# Mutating a minibinder against a peptidase M15C domain

The binder covers a surface built mostly of loops on the peptidase M15C domain-containing protein of *Granulicella aggregans*. This surface combines exposed aromatic side chains, a glycine-rich loop and a cluster of aspartates. The binder has 64 residues, arranged as three helices and a C-terminal tail.

Target sequence: MDPRSETALSSVCPEFATKVRAASDALNADGTFILVVSGLRSADEQNALYAQGRTTTGKIVTNAKAGQSMHNYGLAADIVPYTTGNSGQVNWNASTPQFQHMVAAMKAQGLEWGGDWKGSLGDFDHFQLTELPASPSIAMRTDYGAGPADLSAIWDKATTGAYAV

Starting binder: MTADDIFREFLLRIHGASTNAARYKILDEYEAQFRAVGDESFLAILSNAREIVKELDDDDAPLR

Structure prediction before any mutation:
Amino acid sequence: MDPRSETALSSVCPEFATKVRAASDALNADGTFILVVSGLRSADEQNALYAQGRTTTGKIVTNAKAGQSMHNYGLAADIVPYTTGNSGQVNWNASTPQFQHMVAAMKAQGLEWGGDWKGSLGDFDHFQLTELPASPSIAMRTDYGAGPADLSAIWDKATTGAYAV
Amino acid sequence: MTADDIFREFLLRIHGASTNAARYKILDEYEAQFRAVGDESFLAILSNAREIVKELDDDDAPLR
Repeated sequence: MDPRSETALSSVCPEFATKVRAASDALNADGTFILVVSGLRSADEQNALYAQGRTTTGKIVTNAKAGQSMHNYGLAADIVPYTTGNSGQVNWNASTPQFQHMVAAMKAQGLEWGGDWKGSLGDFDHFQLTELPASPSIAMRTDYGAGPADLSAIWDKATTGAYAV
Repeated sequence: MTADDIFREFLLRIHGASTNAARYKILDEYEAQFRAVGDESFLAILSNAREIVKELDDDDAPLR
């Protein structure tokens, strides 16, 4: 797996990372390779993104504050396939057979794809653990608080169905 | 700038939209760009996104 992808997966929920790696292994067997574009996003990183186009320069790129994105919890990742081989350009086009092949492999590991959500706009690269809401619930945001230094208690709840909808 | 680069920019912009008026403006902007480069595949994706916006209330889209 790309070193950038291994770095991103090193900071997310271990059960989630295990499922993404299993999907990657299955895909590599037929010559499809993935890039994990982003994984864990800290509270400070999320608030900096939220400030863009509001109190700092740039275009608005998120409506989520810290704790309002599943990425803040290490329970989601943005993932795309390489166009060819295992380096260079990536394919963002979810209508292509290659992209859908990646989506099927992720689903076979029990991951949920943001492209299946009703009302979803542009969540085609988003994957997360199943039995979670599309956006963090009140219970999840309460447990997150101001952004805990250690997400292990939240991961235990996520992987045992405590946040299931 | 490739069609994929244009589409990644569209994804960033659309996630930042909080009103349907903003969503339609972004859709119009990026549809024009994809027509200019002749990309039918991303145009189909944007056409589907436009249908989804018709059913959204402002601030109903999942947060990222």

All structures and binding outcomes here are computational predictions, and none has been measured. Each mutant is built on, and compared with, the best design so far, called the template.

## Mutant 1: R8D, S18E and R64S

This combination ranks far lower and is discarded. In the template, R8 in helix 1 rests against target W92, loop residue S18 grazes target N63, and the terminal R64 forms salt bridges with target D78, D123 and D125. The mutant cannot be placed reliably on the target. Serine cannot replace those salt bridges, but any of the three mutations could contribute.

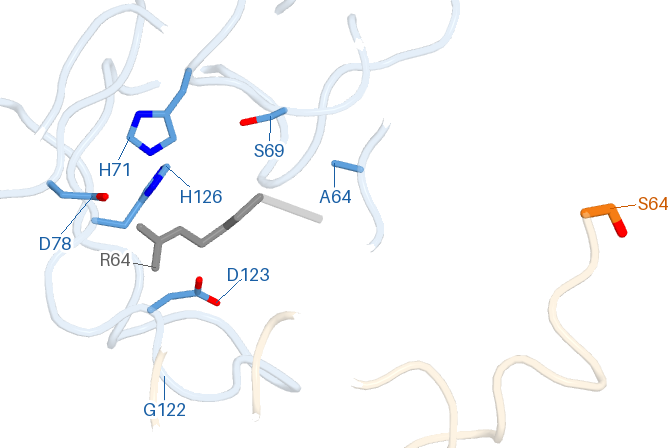
R64S near target D78, D123 and H126, with the mutant laid onto the template's pose (old side chain gray, new orange, target residues blue). These views use one predicted model apiece and draw its polar contacts as dashes; the description keeps to bonds found in a majority of the models.

## Mutant 2: D4Q

D4Q is predicted to be highly advantageous and becomes the template. In helix 1, aspartate touches target W92 and hydrogen-bonds to its backbone. Glutamine keeps that bond and lies against target Q89 and N91, so its longer, neutral side chain probably fits this polar loop better. The gain comes even though binder H15 loses its hydrogen bond to target D123.

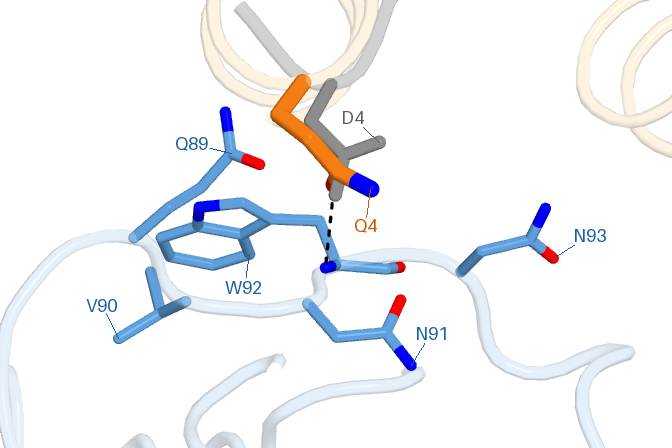
D4Q beside target Q89, N91 and W92.

## Mutant 3: E9P, L11Q and R23W

The triple mutant ranks much lower, with no dependable binding pose. Before mutation, E9 has no consistent target contact, L11 sits against target W92 and G122, and R23 in helix 2 touches target L121. Proline could disrupt helix 1, glutamine makes a hydrophobic contact polar, and tryptophan adds bulk. These effects cannot be separated.

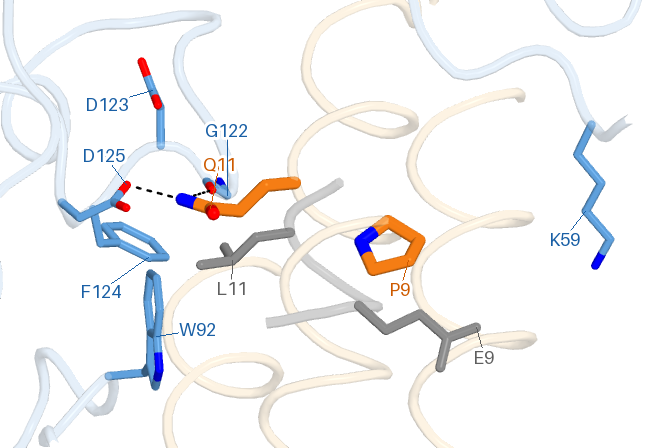
L11Q and E9P with target K59, W92, G122 and F124.

## Mutant 4: R64E

Changing R64 to glutamate is predicted to be severely damaging. Arginine pairs with target D78, D123 and D125 and hydrogen-bonds to target H126, whereas glutamate holds no lasting contact. Binder Q4, F7 and H15 also lose contacts, although H15 regains target D123. The likely cause is a negative charge where the aspartate cluster favors a positive one.

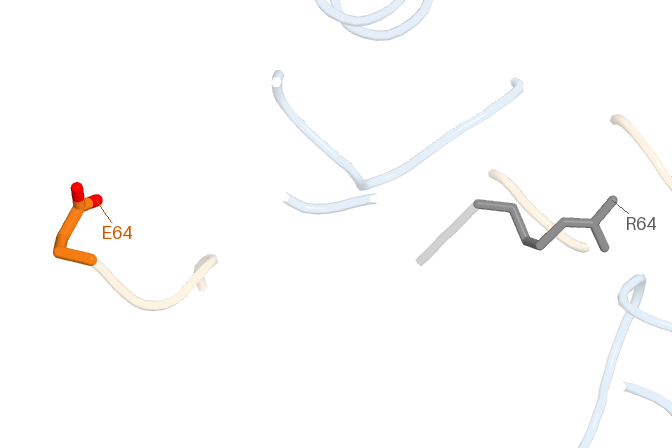
R64E, with the old binder laid onto the new pose and no target residue close enough to draw.

## Mutant 5: R13Y

R13Y is predicted to be tolerated, but the template stays. This helix 1 arginine lies against target K59, bringing like charges together. Tyrosine removes that pairing and touches both K59 and V61 of the target. Meanwhile, binder L12 loses target V61 and binder F7 loses target F124, so gains and losses may cancel.

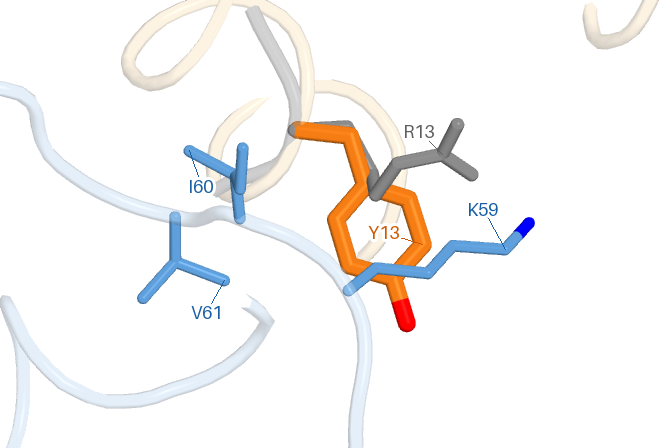
R13Y beside target K59, I60 and V61.

## Mutant 6: R23L

With R23L, the design ranks far lower and is dropped. The helix 2 arginine touches target L121, and leucine might seem a natural partner there, yet no reliable complex is predicted. That modest contact does not explain so large a loss. Arginine may also support the binder's own structure.

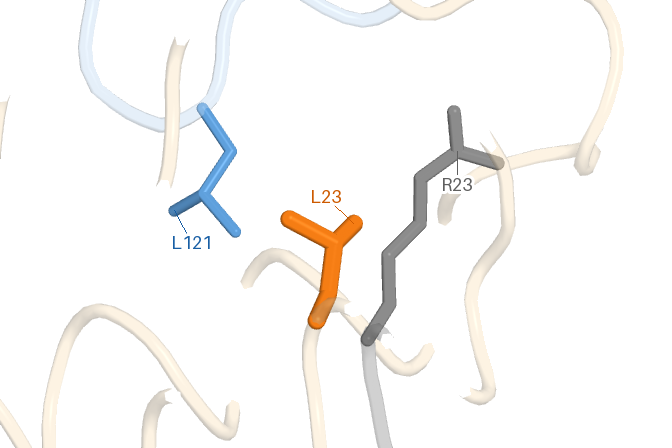
R23L near target L121.

## Mutant 7: F42H

The prediction for F42H is strongly damaging. Phenylalanine in helix 3 nestles against target W92 and N93, while the histidine mutant has no well-defined pose. A smaller, more polar ring probably serves poorly beside the tryptophan, and it may also weaken packing between the binder's helices.

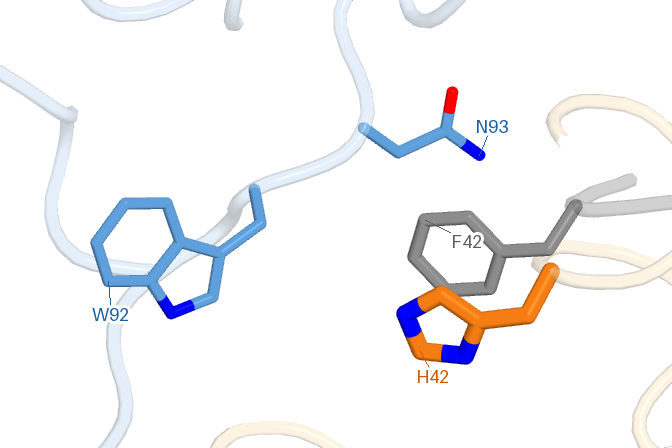
F42H beside target W92 and N93.

## Mutant 8: F7M

F7M ranks higher and is carried forward. In helix 1, phenylalanine contacts target W92 and F124, while methionine retains only W92. Binder H15 also recovers its hydrogen bond to target D123. A flexible side chain may let the helix settle more comfortably, though the contacts alone do not establish why the design improves.

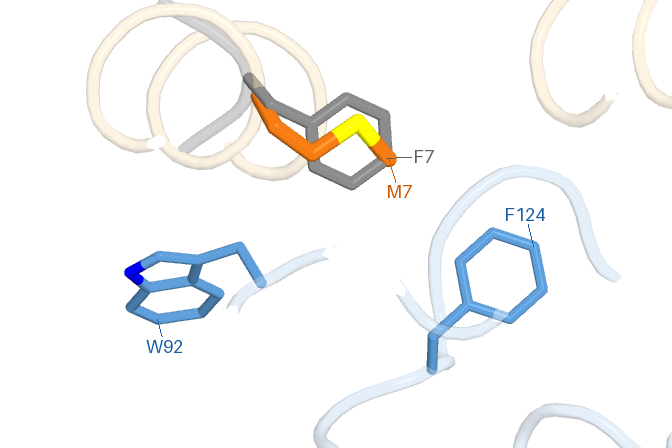
F7M with target W92 and F124.

## Mutant 9: R8H

R8H leaves the ranking essentially unchanged and is not adopted. Histidine rests against target W92, as arginine does. Both offer a flat group that can lie beside an indole ring, which suggests that a full positive charge is unnecessary here.

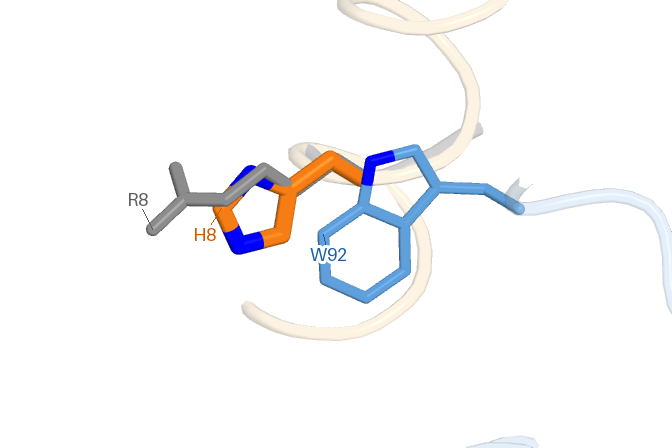
R8H beside target W92.

## Mutant 10: P62R

P62R is predicted to be very damaging on this template. The tail proline fits against target W117 and A134, and the mutant has no trustworthy placement. Proline restricts the backbone, so with these neighbors it may help position the tail that carries R64.

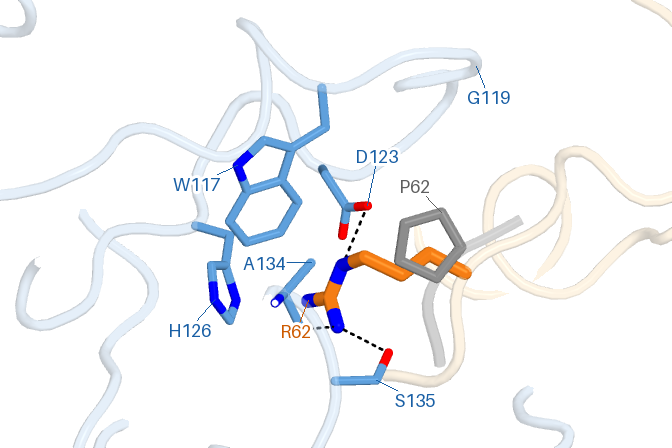
P62R among target W117, D123, A134 and S135.

## Mutant 11: I45V, A61Y and P62R

Together, these mutations are predicted to be advantageous, and all three enter the template. In helix 3, I45 contacts target N93, S95 and F124, which the smaller valine only brushes. In the tail, A61 merely skims target G119, whereas tyrosine lies against target N63. R62 keeps proline's contact with target W117 but not A134. Binder H15 loses its bond to the backbone of target G122.

Since P62R alone ranks far lower, its effect evidently depends on one or both companions. Tyrosine may give the tail alternative support, but no mutant isolates its contribution.

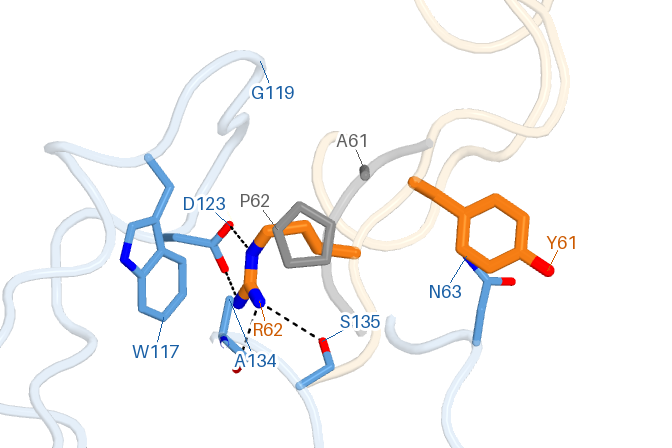
P62R and A61Y with target N63, W117, G119 and A134.

## Mutant 12: R8H

On the updated template, R8H is again predicted to be tolerated, and arginine is retained. Either residue contacts target W92. Binder T2 gains a hydrogen bond to target Q89, showing that an added bond need not raise the ranking.

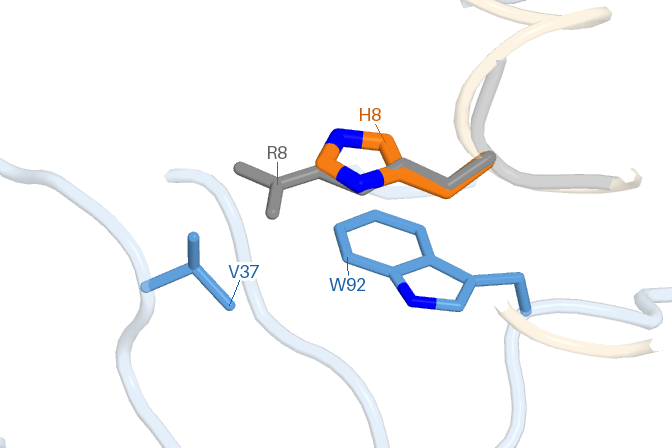
R8H with target V37 and W92.

## Mutant 13: H15R

The H15R mutant ranks about level with the template, which is kept. This helix 1 histidine hydrogen-bonds to target D123. Arginine instead touches target G122 and forms a salt bridge with target D125. Exchanging one aspartate partner for another appears to be an even trade.

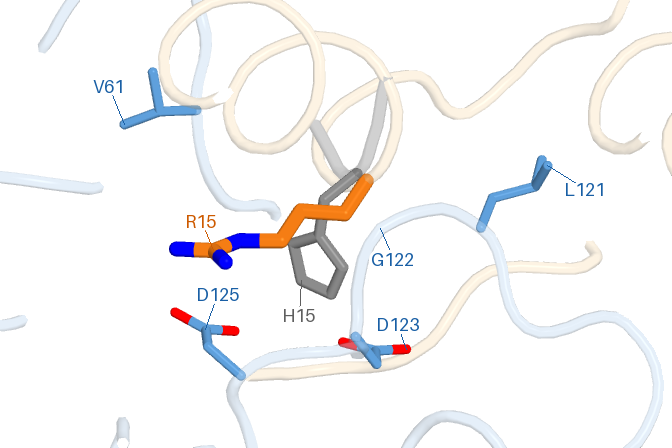
H15R near target G122, D123 and D125.

## Mutant 14: R23K, Y61H and R62M

These substitutions rank far lower and are set aside. In the template, R23 lightly touches target L121, Y61 contacts target N63, and R62 contacts target W117. No convincing pose emerges for the mutant. Both tail contacts are altered at once, and position 23 is already known to be sensitive, so the cause is unresolved.

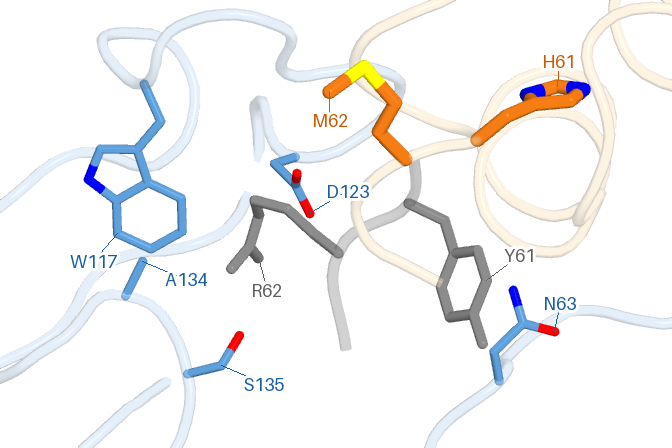
R62M and Y61H near target N63 and W117, with the mutant laid onto the template's pose.

## Mutant 15: G16H, A17G and V45I

This set is predicted to be heavily damaging. At the end of helix 1, H16 keeps glycine's backbone hydrogen bond to target N63 and adds contacts with target T62 and N63. G17 loses alanine's faint contact with target N63, and I45 presses more closely against target N93 than valine does.

Binder E9 and E29 gain salt bridges to target K59, while binder S41 loses hydrogen bonds to target N93 and S95. The new contacts may come with a less favorable seating of the binder, but no single mutation can be blamed.

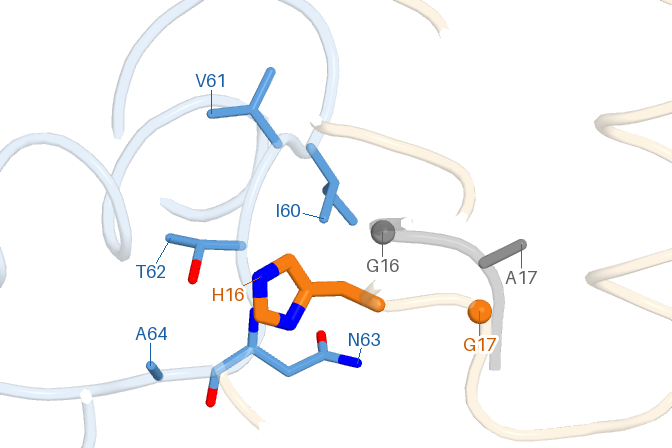
G16H and A17G beside target V61, T62 and N63.

## Mutant 16: M7F

M7F ranks lower, so methionine stays. Both side chains contact target W92, but with phenylalanine, binder H15 loses its bond to target D123 and binder S41 its backbone bond to target S95. This agrees with mutant 8 and suggests that the rigid ring disturbs contacts farther along the interface.

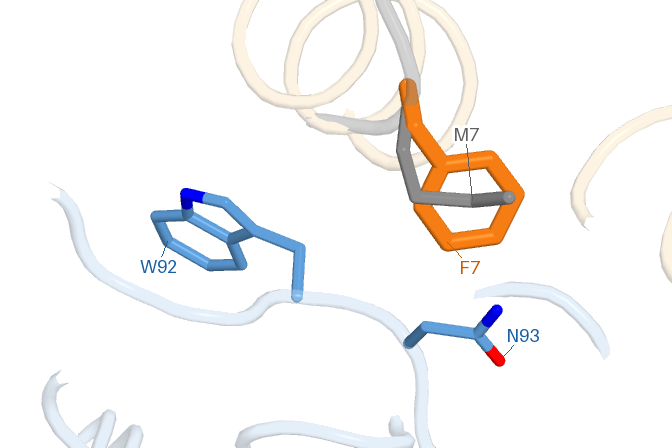
M7F beside target W92 and N93.

## Mutant 17: R8E, I52A and R62I

A large drop in rank rules out this combination. E8 gives up arginine's contact with target W92. In helix 3, A52 still reaches target L121 but loses isoleucine's contact with target G119. I62 keeps target W117 and adds A134. Binder L11 also loses target F124, and binder S41 loses bonds to target N93 and S95. Reduced packing plausibly outweighs the gains, including a salt bridge from binder E29 to target K59, though individual effects are unknown.

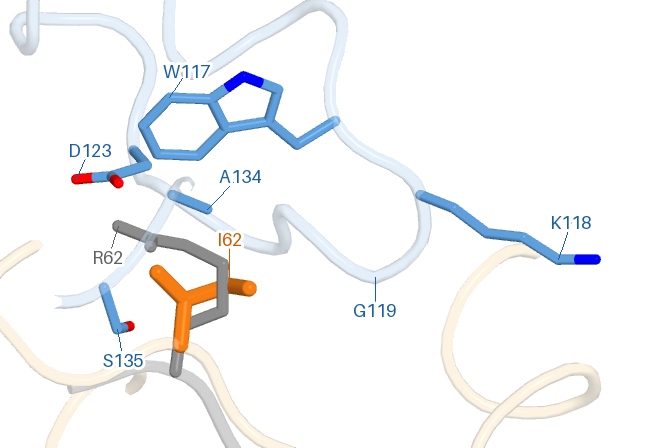
R62I among target W117, G119 and A134.

## Mutant 18: Q4D

Q4D is predicted to be strongly damaging and is rejected. Glutamine contacts target Q89 and N91 and hydrogen-bonds to N91 and the W92 backbone. Aspartate contacts and bonds to W92 alone. Binder S41 and F42 also lose contacts around target N93, while binder E9 gains a salt bridge to target K59. Together with mutant 2, this supports a preference for glutamine's reach and neutral amide.

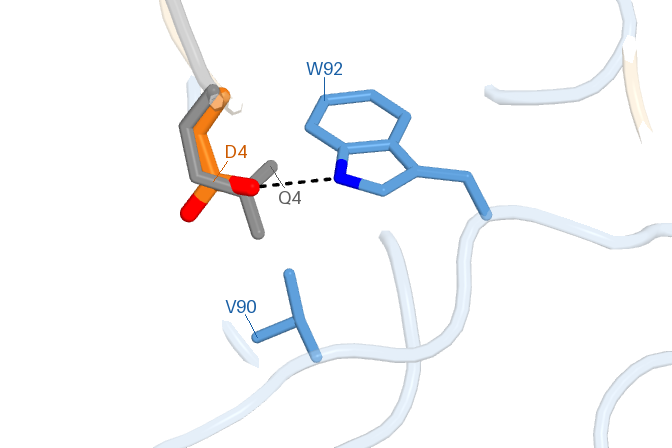
Q4D near target V90 and W92, with the old binder laid onto the new pose.

## Mutant 19: L11T

L11T ranks lower and is not kept. Leucine in helix 1 spans target W92, G122 and F124, while threonine only grazes the first two. Binder V45 gains contact with target F124, but binder S41 loses bonds to target N93 and S95. The short, polar side chain probably leaves this hydrophobic patch underfilled.

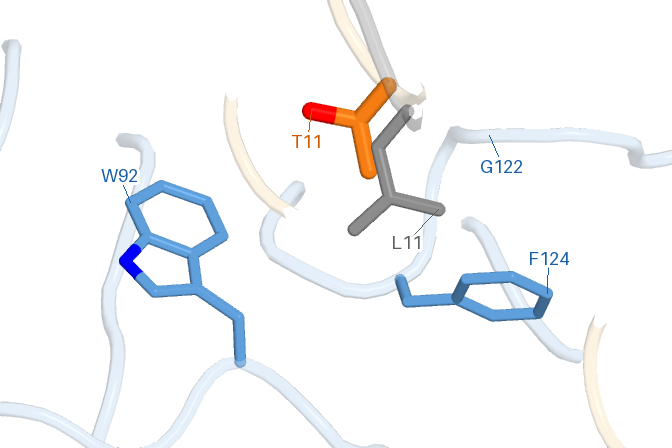
L11T with target W92, G122 and F124.

## What the target favors in a binder

The best design is mutant 11, carrying D4Q, F7M, I45V, A61Y and P62R. It ranks far higher than the starting binder, and its interface is predicted with confidence.

Final binder: MTAQDIMREFLLRIHGASTNAARYKILDEYEAQFRAVGDESFLAVLSNAREIVKELDDDDYRLR

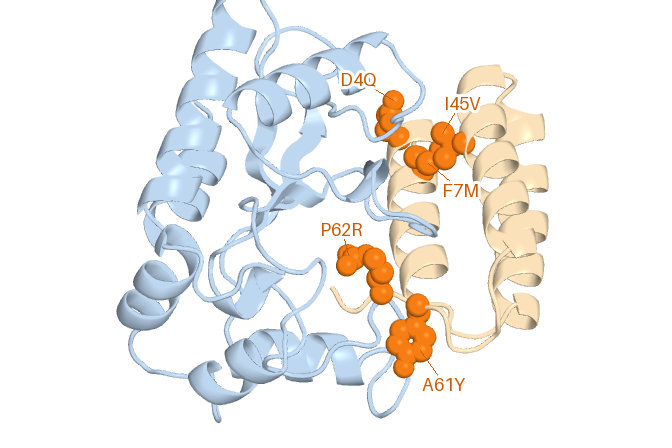
The final complex, with the target pale blue, the binder pale orange and side chains that differ from the start as orange spheres.

Around target W92, the predictions favor a neutral amide at binder position 4, flexible methionine at 7, and substantial hydrophobic side chains at 11 and 42. In the tail, they favor arginine at 64, facing target D78, D123 and D125. Y61 and R62 are supported only as a set with V45. Binder I14, I52, V53 and L56 provide hydrophobic cover for target L121, although none is tested alone.

There is latitude for arginine or histidine at binder positions 8 and 15, and for arginine or tyrosine at 13. The predictions argue against acidic residues at 4 and 64, smaller polar residues at 11 and 42, leucine at 23, and P62R alone. Several lower-ranking mutants gain salt bridges to target K59 while losing binder S41's bonds to target N93 and S95, so the predictions appear to favor preserving those bonds over adding charge pairs at K59.